User: The target is a Chloroflexota protein containing a pyridoxamine 5'-phosphate oxidase N-terminal domain.

Its sequence is: MAKLDTVEIKQLLKEPIISTITTMRPDGTPHMTPVWHFVRGDKILVGVEEKSVKARNVRENTTVALCVVANESPQRWALVNGTAKLTHHEVTDVVTEVSMHYVRGEEEGKAYVEKVLSELEFVLLEITPTSIVGFDGLD

The starting binder, a nanobody, is: EVQLVESGGGLVQPGGSLTLSCAASGFTVSEVSNAWYRQAPGKKRELVAYINKEGDTLYMKSVKGRFTISRDNAKNSVYLQMNSLRAEDTAVYYCAAFDLDEGVKYWGQGTLVTVSS

Modelled complex:
Amino acid sequence: MAKLDTVEIKQLLKEPIISTITTMRPDGTPHMTPVWHFVRGDKILVGVEEKSVKARNVRENTTVALCVVANESPQRWALVNGTAKLTHHEVTDVVTEVSMHYVRGEEEGKAYVEKVLSELEFVLLEITPTSIVGFDGLD
Amino acid sequence: EVQLVESGGGLVQPGGSLTLSCAASGFTVSEVSNAWYRQAPGKKRELVAYINKEGDTLYMKSVKGRFTISRDNAKNSVYLQMNSLRAEDTAVYYCAAFDLDEGVKYWGQGTLVTVSS
């Protein structure tokens, strides 16, 4: 297992790979769920449903972690630790753009995105990383 | 200087059609994502239709099947074809262009569409 450099990590984080985000419940236990993320400058953006556990957790505890794993040879992964804040600024633009990036033009995926954007309210998690590390190879 | 200039708004009867145009300058429309938003009096601005760099489109439920977003790269313009118009489509329509990677977004000044008997 070898460390990735900054360029390799940025490339990995920009791939349309489902990531796992950890937020902290009020009782101090972790809540881990899959998300679509987007890297913009020094921030990582995640659109979540307004009523989600993720959104409630971040309101009370800004500590987050995000993990991305590219399951291909060589296997690459990255771990981001950071803090998140909630904002509605740009949320529709970000959710739309990120979702369309992940579904890559597939008609069933687009129909899903159209449905959720029409029916649900979103909030944006803006993650400020405090550390980022990446590796090629598992164990 | 980046500009987006909307045109084609006006008064139309229910069931009618309009085509909105958005002429862009200072950037190439095919290199960014484009969208139409609308804002009715007293309401928040809402997404109507979207097209990304690859030409993939997305429509809000309220307009799907009635509205079509398109892009003409030769004219550096984005369009919204609006058919089967309803009173609830009355709003100021805004063209937007954005590149999420660069964190930039541009808006036009809007064009008014009024759907009334």

Where does it sit?

Expert: It lies on a mostly helical site, where acidic target residues such as Asp93, Glu97 and Glu114 mix with nonpolar ones such as Val94, Met100 and Leu117. A neighbouring strand supplies Phe38. Every structure and effect on binding described here comes from computation, not experiment.

User: Is the N52D, F98P mutant a gain or a loss for binding?

Expert: A large predicted loss. Binder Phe98 in CDR3 rests against target Asp93 and Glu97, while Asn52 in CDR2 grazes target Met100. The mutant has no reliable pose. Proline may distort the loop and aspartate may repel the acidic helix, but their effects cannot be separated.

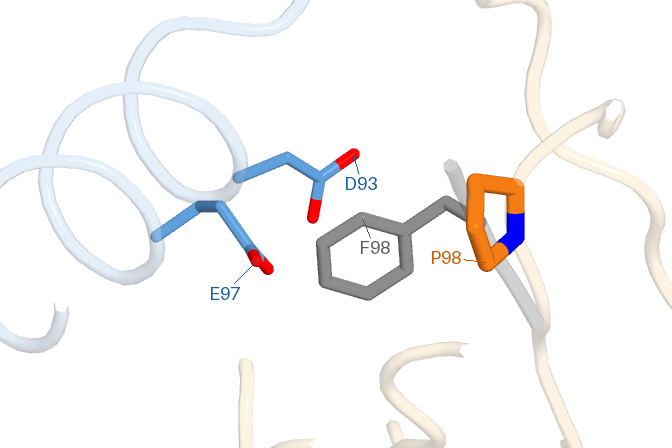
F98P overlaid on the earlier pose, with the old side chain gray, the new one orange, and target Asp93 and Glu97 blue. Only one of the repeated predictions is pictured each time, with dashes for its possible hydrogen bonds; the description keeps to bonds found in a majority of the models.

User: What consequence does G103D have for binding?

Expert: Predicted binding becomes much weaker. Binder Gly103 in CDR3 only brushes target Arg40, yet with aspartate the nanobody cannot be placed confidently. The loop may need glycine's small size or flexibility.

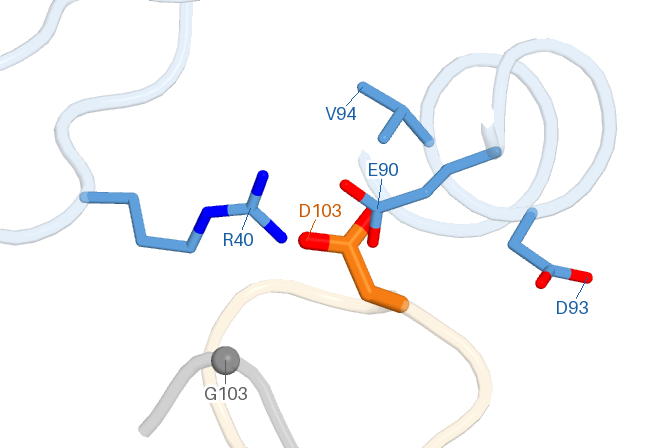
G103D overlaid on the earlier pose, with target Arg40, Glu90 and Asp93.

User: Does the L100W, D101W mutant lose affinity?

Expert: Yes, predicted affinity falls sharply. In CDR3, Leu100 nestles against target Phe38, Val94 and Glu97, and Asp101 skims target Phe38 and Arg40. No dependable pose remains, perhaps because two tryptophans are too bulky here.

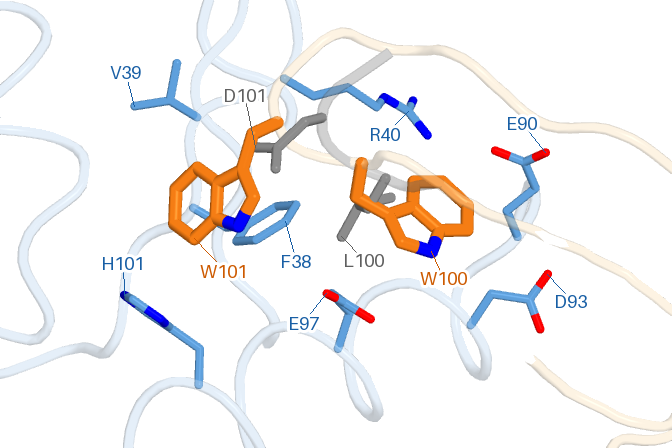
L100W and D101W with target Phe38, Arg40 and Glu97.

User: Sort L100T: stronger binder, weaker binder, or no change.

Expert: A much weaker binder, as modelled. Threonine keeps target Phe38 but loses Val94 and Glu97, suggesting it is too short and polar for this patch. Contacts also shift elsewhere, and binder Tyr59 and Lys61 lose their backbone hydrogen bonds to the target.

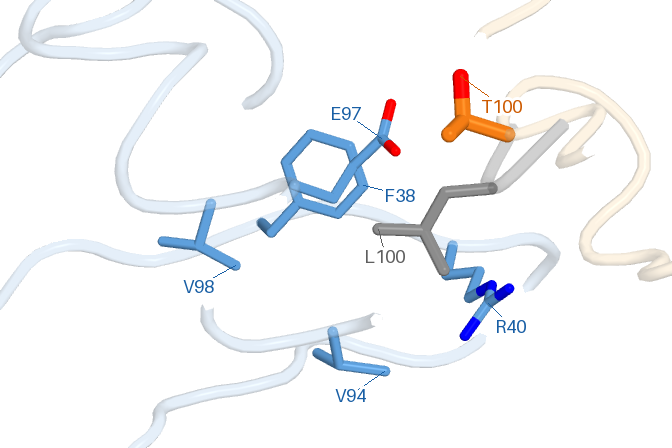
L100T with target Phe38, Val94 and Glu97.

User: Is N52S with L100W a gain or a loss?

Expert: A predicted loss. Binder Ser52 gives up the faint touch on target Met100, while Trp100 meets target Phe38 and Glu97 but misses Val94. A broad ring may fit less well than leucine, though either replacement could contribute.

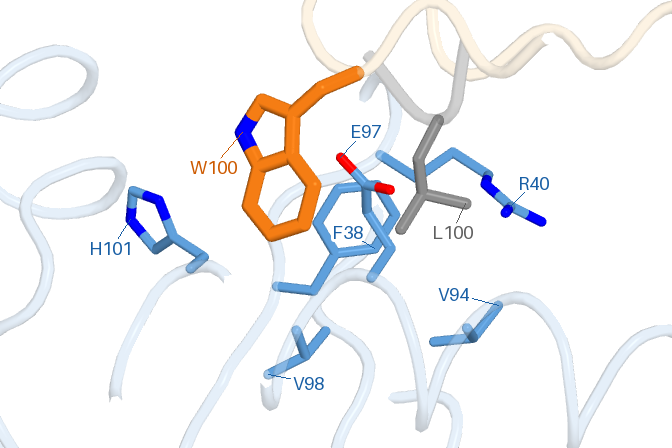
L100W with target Phe38, Val94 and Glu97.

User: What does F98Y do to binding?

Expert: Predicted binding becomes stronger, and this mutant becomes the running best. The ring still lies against target Asp93 and Glu97, and tyrosine adds hydrogen bonds to target Arg40 and Glu90. Its hydroxyl apparently reaches polar partners that phenylalanine cannot use, without sacrificing the packing.

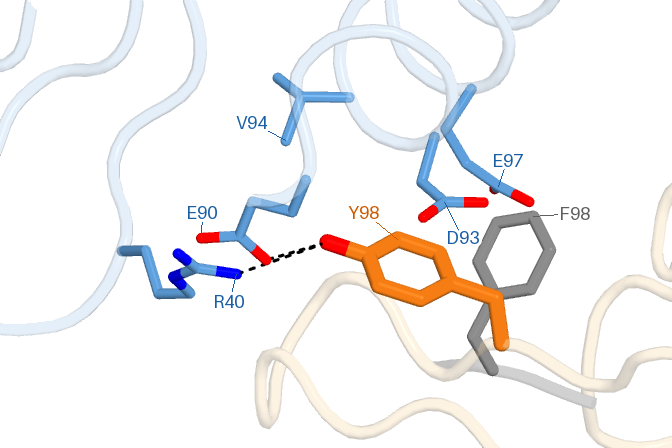
F98Y with target Arg40, Glu90, Asp93 and Glu97.

User: Does this running best lose affinity with G103D?

Expert: Yes, a great deal of predicted affinity. Binder Gly103 now lightly touches target Glu90 as well as Arg40, and aspartate leaves the pose uncertain. Repulsion from that glutamate could add to any strain in the loop.

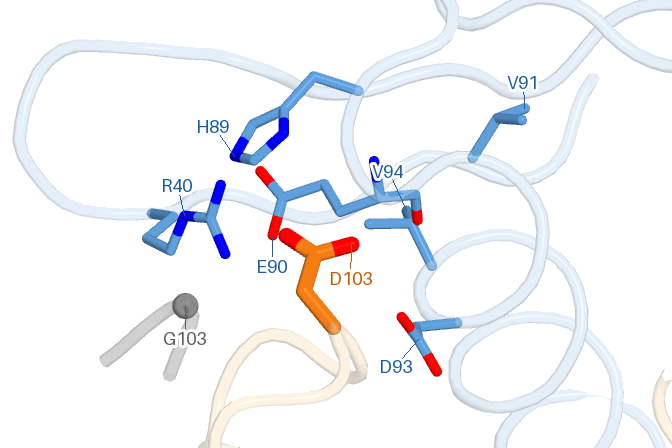
G103D overlaid on the earlier pose, with target Arg40 and Glu90.

User: Where does L58P with Y59R belong: stronger, weaker or unchanged?

Expert: Weaker, by prediction. In CDR2, Leu58 contacts target Met100, Val113, Glu114 and Leu117, and proline drops Glu114. Binder Arg59 trades tyrosine's backbone hydrogen bond to target Glu114 for contacts that include salt bridges to Glu107 and Glu114. However, binder Tyr37 and Thr57 lose hydrogen bonds to target Asp93 and Lys110, respectively. New salt bridges need not outweigh losses elsewhere.

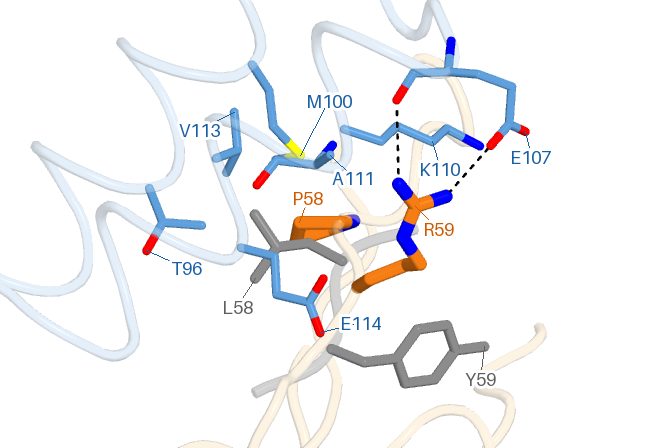
L58P and Y59R with target Met100, Glu107, Lys110 and Glu114.

User: Is L58K with Y98H a gain or a loss?

Expert: A heavy computed loss, with no trustworthy pose. Lysine brings charge to leucine's largely nonpolar patch, and histidine may fall short of tyrosine's target partners, Arg40 and Glu90. Either could be responsible.

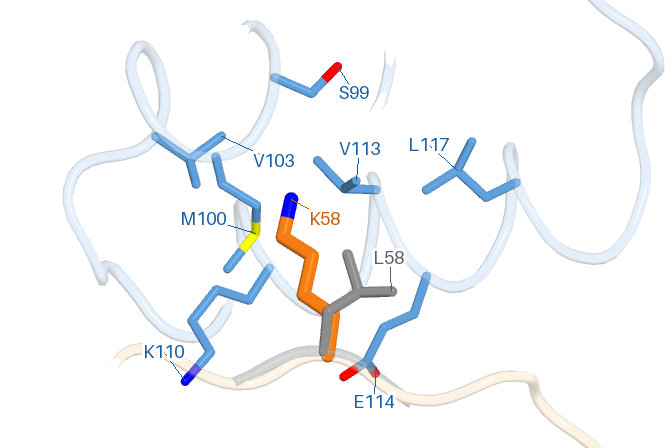
L58K overlaid on the earlier pose, with target Met100, Val113 and Leu117.

User: How does D101I affect binding?

Expert: Modelled binding becomes far weaker. Aspartate and isoleucine alike only graze target Phe38 and Arg40, so the contacts do not explain the drop.

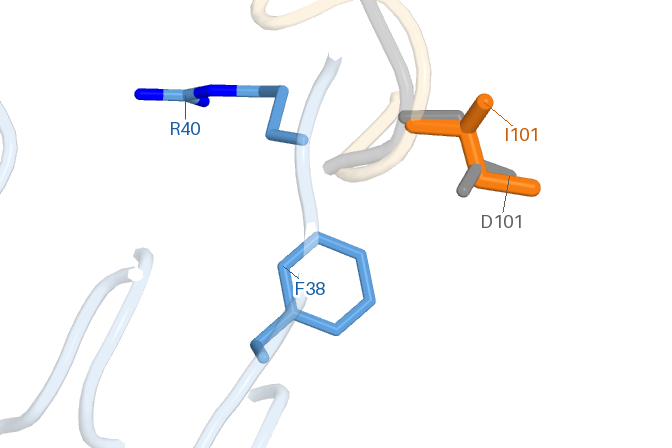
D101I with target Phe38 and Arg40.

User: Does the S33Y mutant lose affinity?

Expert: Yes, it is predicted to. Binder Ser33 in CDR1 hydrogen-bonds to target Glu97, whereas tyrosine merely leans on it. The short side chain probably holds its hydroxyl at a better distance from the carboxylate.

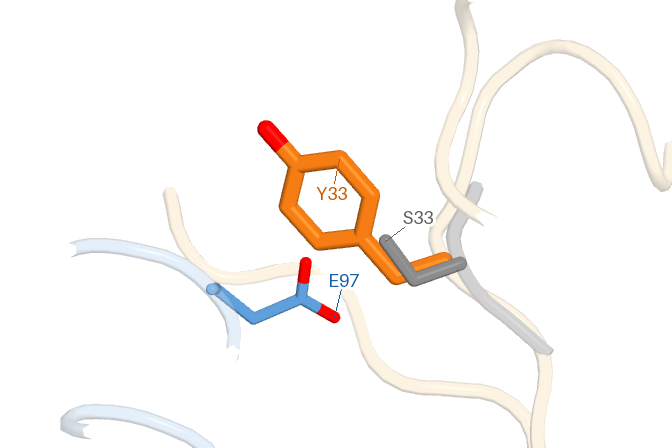
S33Y with target Glu97.

User: Classify L58G as stronger, weaker or unchanged.

Expert: Far weaker, by prediction, and without a settled pose. Glycine removes the side chain that covers target Met100, Val113, Glu114 and Leu117. As a lone replacement, it suggests that this packing, or leucine's firmer backbone, matters greatly.

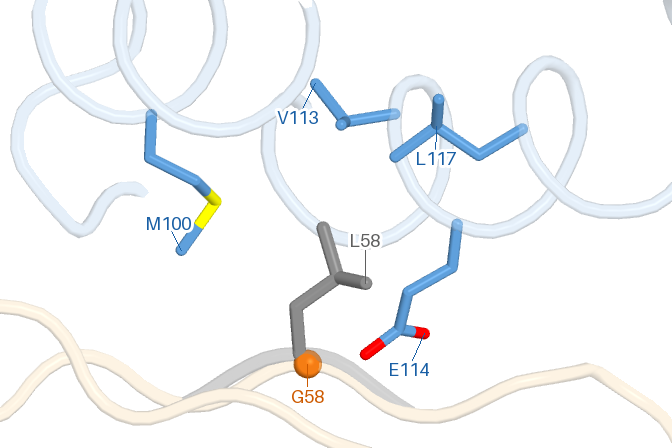
L58G overlaid on the earlier pose, with target Met100, Val113, Glu114 and Leu117.

User: Is N52M with T57D a gain or a loss?

Expert: A predicted gain, so both join F98Y in the running best. Binder Met52 lies against target Glu97 and Met100, where asparagine hardly reaches Met100. Binder Asp57, also in CDR2, keeps the backbone hydrogen bond to target Lys110 and adds a salt bridge to it. Nearby, binder Tyr50 leaves target Met100 and gains a hydrogen bond to Asp93. Added packing and charge pairing both plausibly help, but this mutant isolates neither.

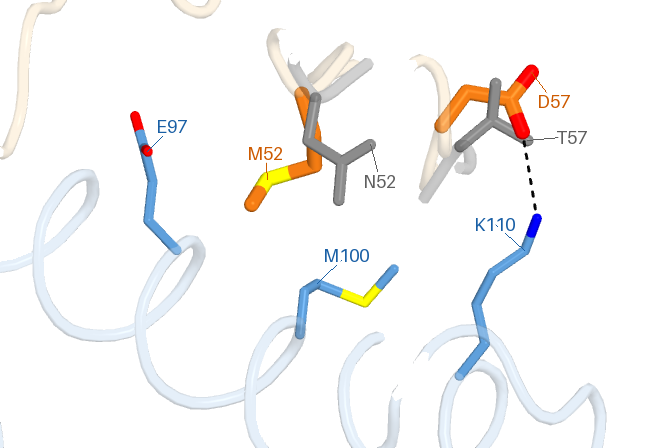
T57D and N52M with target Glu97, Met100 and Lys110.

User: What consequence do M52N and G103D have together?

Expert: Binding is expected to be much weaker, and no clear pose emerges. Restoring asparagine presumably gives up methionine's packing on target Glu97 and Met100, but the earlier mutants suggest G103D could suffice.

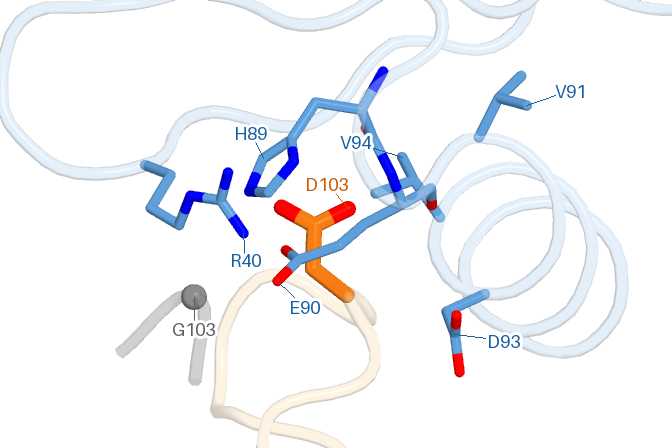
G103D overlaid on the earlier pose, with target Arg40, Glu90 and Asp93.

User: Does G103D alone cost affinity, with binder Met52 retained?

Expert: Yes, predicted affinity drops steeply, again without a reliable pose. The revised CDR2 does not appear to compensate for an aspartate beside target Arg40 and Glu90.

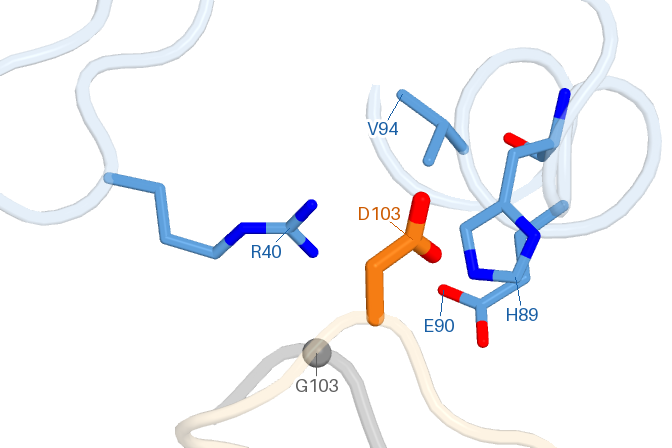
G103D overlaid on the earlier pose, with target Arg40, His89 and Glu90.

User: Sort Y98R: stronger, weaker or no change.

Expert: Much weaker, as computed. Arginine forms salt bridges with target Glu90 and Asp93, but puts a positive charge near target Arg40, where tyrosine makes a hydrogen bond. Packing on target Val94 also goes, as does binder Tyr50's hydrogen bond to target Asp93. Repulsion and these losses likely outweigh the new pairings.

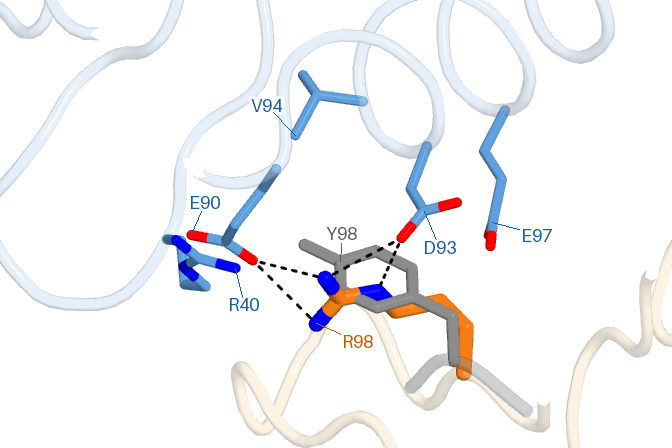
Y98R with target Arg40, Glu90 and Asp93.

User: Is S33T with D57E a gain or a loss?

Expert: A large predicted loss. Binder Thr33 keeps the hydrogen bond to target Glu97, but binder Tyr50 loses its hold on that residue. Binder Glu57 loses both the salt bridge and the backbone hydrogen bond to target Lys110. Each replacement adds just one carbon, so exact fit seems to matter at one or both positions.

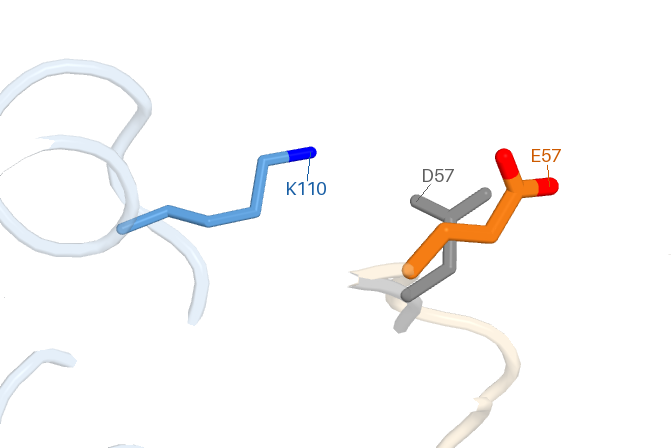
D57E with target Lys110.

User: What does L100I do to binding?

Expert: Predicted binding is about unchanged, and the running best keeps leucine. Isoleucine retains contact with target Phe38 and Glu97, plus the backbone hydrogen bond that leucine now makes to target Arg40. It misses target Val94, but similar size and nonpolar character appear sufficient.

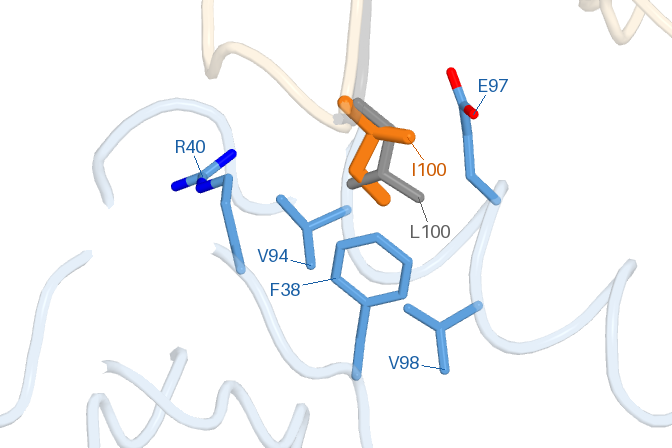
L100I with target Phe38, Arg40, Val94 and Glu97.

User: Which design is best overall?

Expert: The one carrying N52M, T57D and F98Y. It has a confidently modelled interface and is predicted to bind far better than the start.

Its sequence is: EVQLVESGGGLVQPGGSLTLSCAASGFTVSEVSNAWYRQAPGKKRELVAYIMKEGDDLYMKSVKGRFTISRDNAKNSVYLQMNSLRAEDTAVYYCAAYDLDEGVKYWGQGTLVTVSS

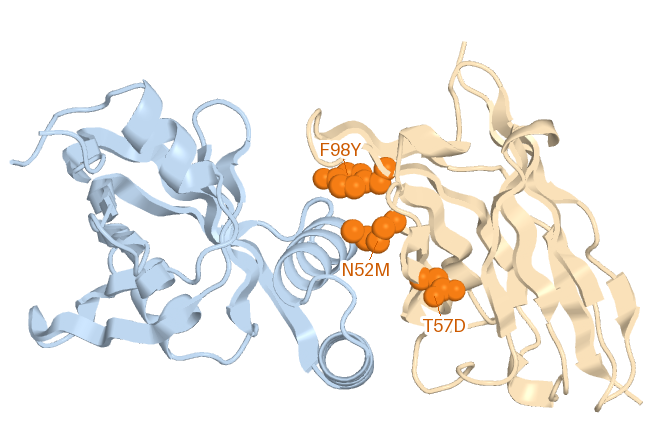
The final complex, with the target pale blue, the binder pale orange, and side chains that differ from the start as orange spheres.

User: What does this target want from a binder?

Expert: In CDR3, the predictions favor Tyr98, which combines ring packing with hydrogen bonds to target Arg40 and Glu90, and leucine or isoleucine at 100 against target Phe38. In CDR2, they favor nonpolar Leu58, which ends up against target Thr96 and Glu114, and the combination of Met52 on target Met100 with Asp57 on target Lys110.

Binder Ser33 and Tyr50 offer hydroxyls to target Glu97. Binder Lys61, Lys64 and Lys105 pair with target Glu119, Glu114 and Asp93, respectively, though no mutant tests those lysines.

In the binder, the predictions argue against aspartate at 103, isoleucine at 101, arginine at 98, threonine at 100, glycine at 58 and tyrosine at 33. Mutants bringing proline or tryptophan into the loops also fare poorly, though always with a second replacement. The favored designs add contacts while preserving the main packing and hydrogen bonds, and keep Asp101 and Gly103 even though these hardly touch the target.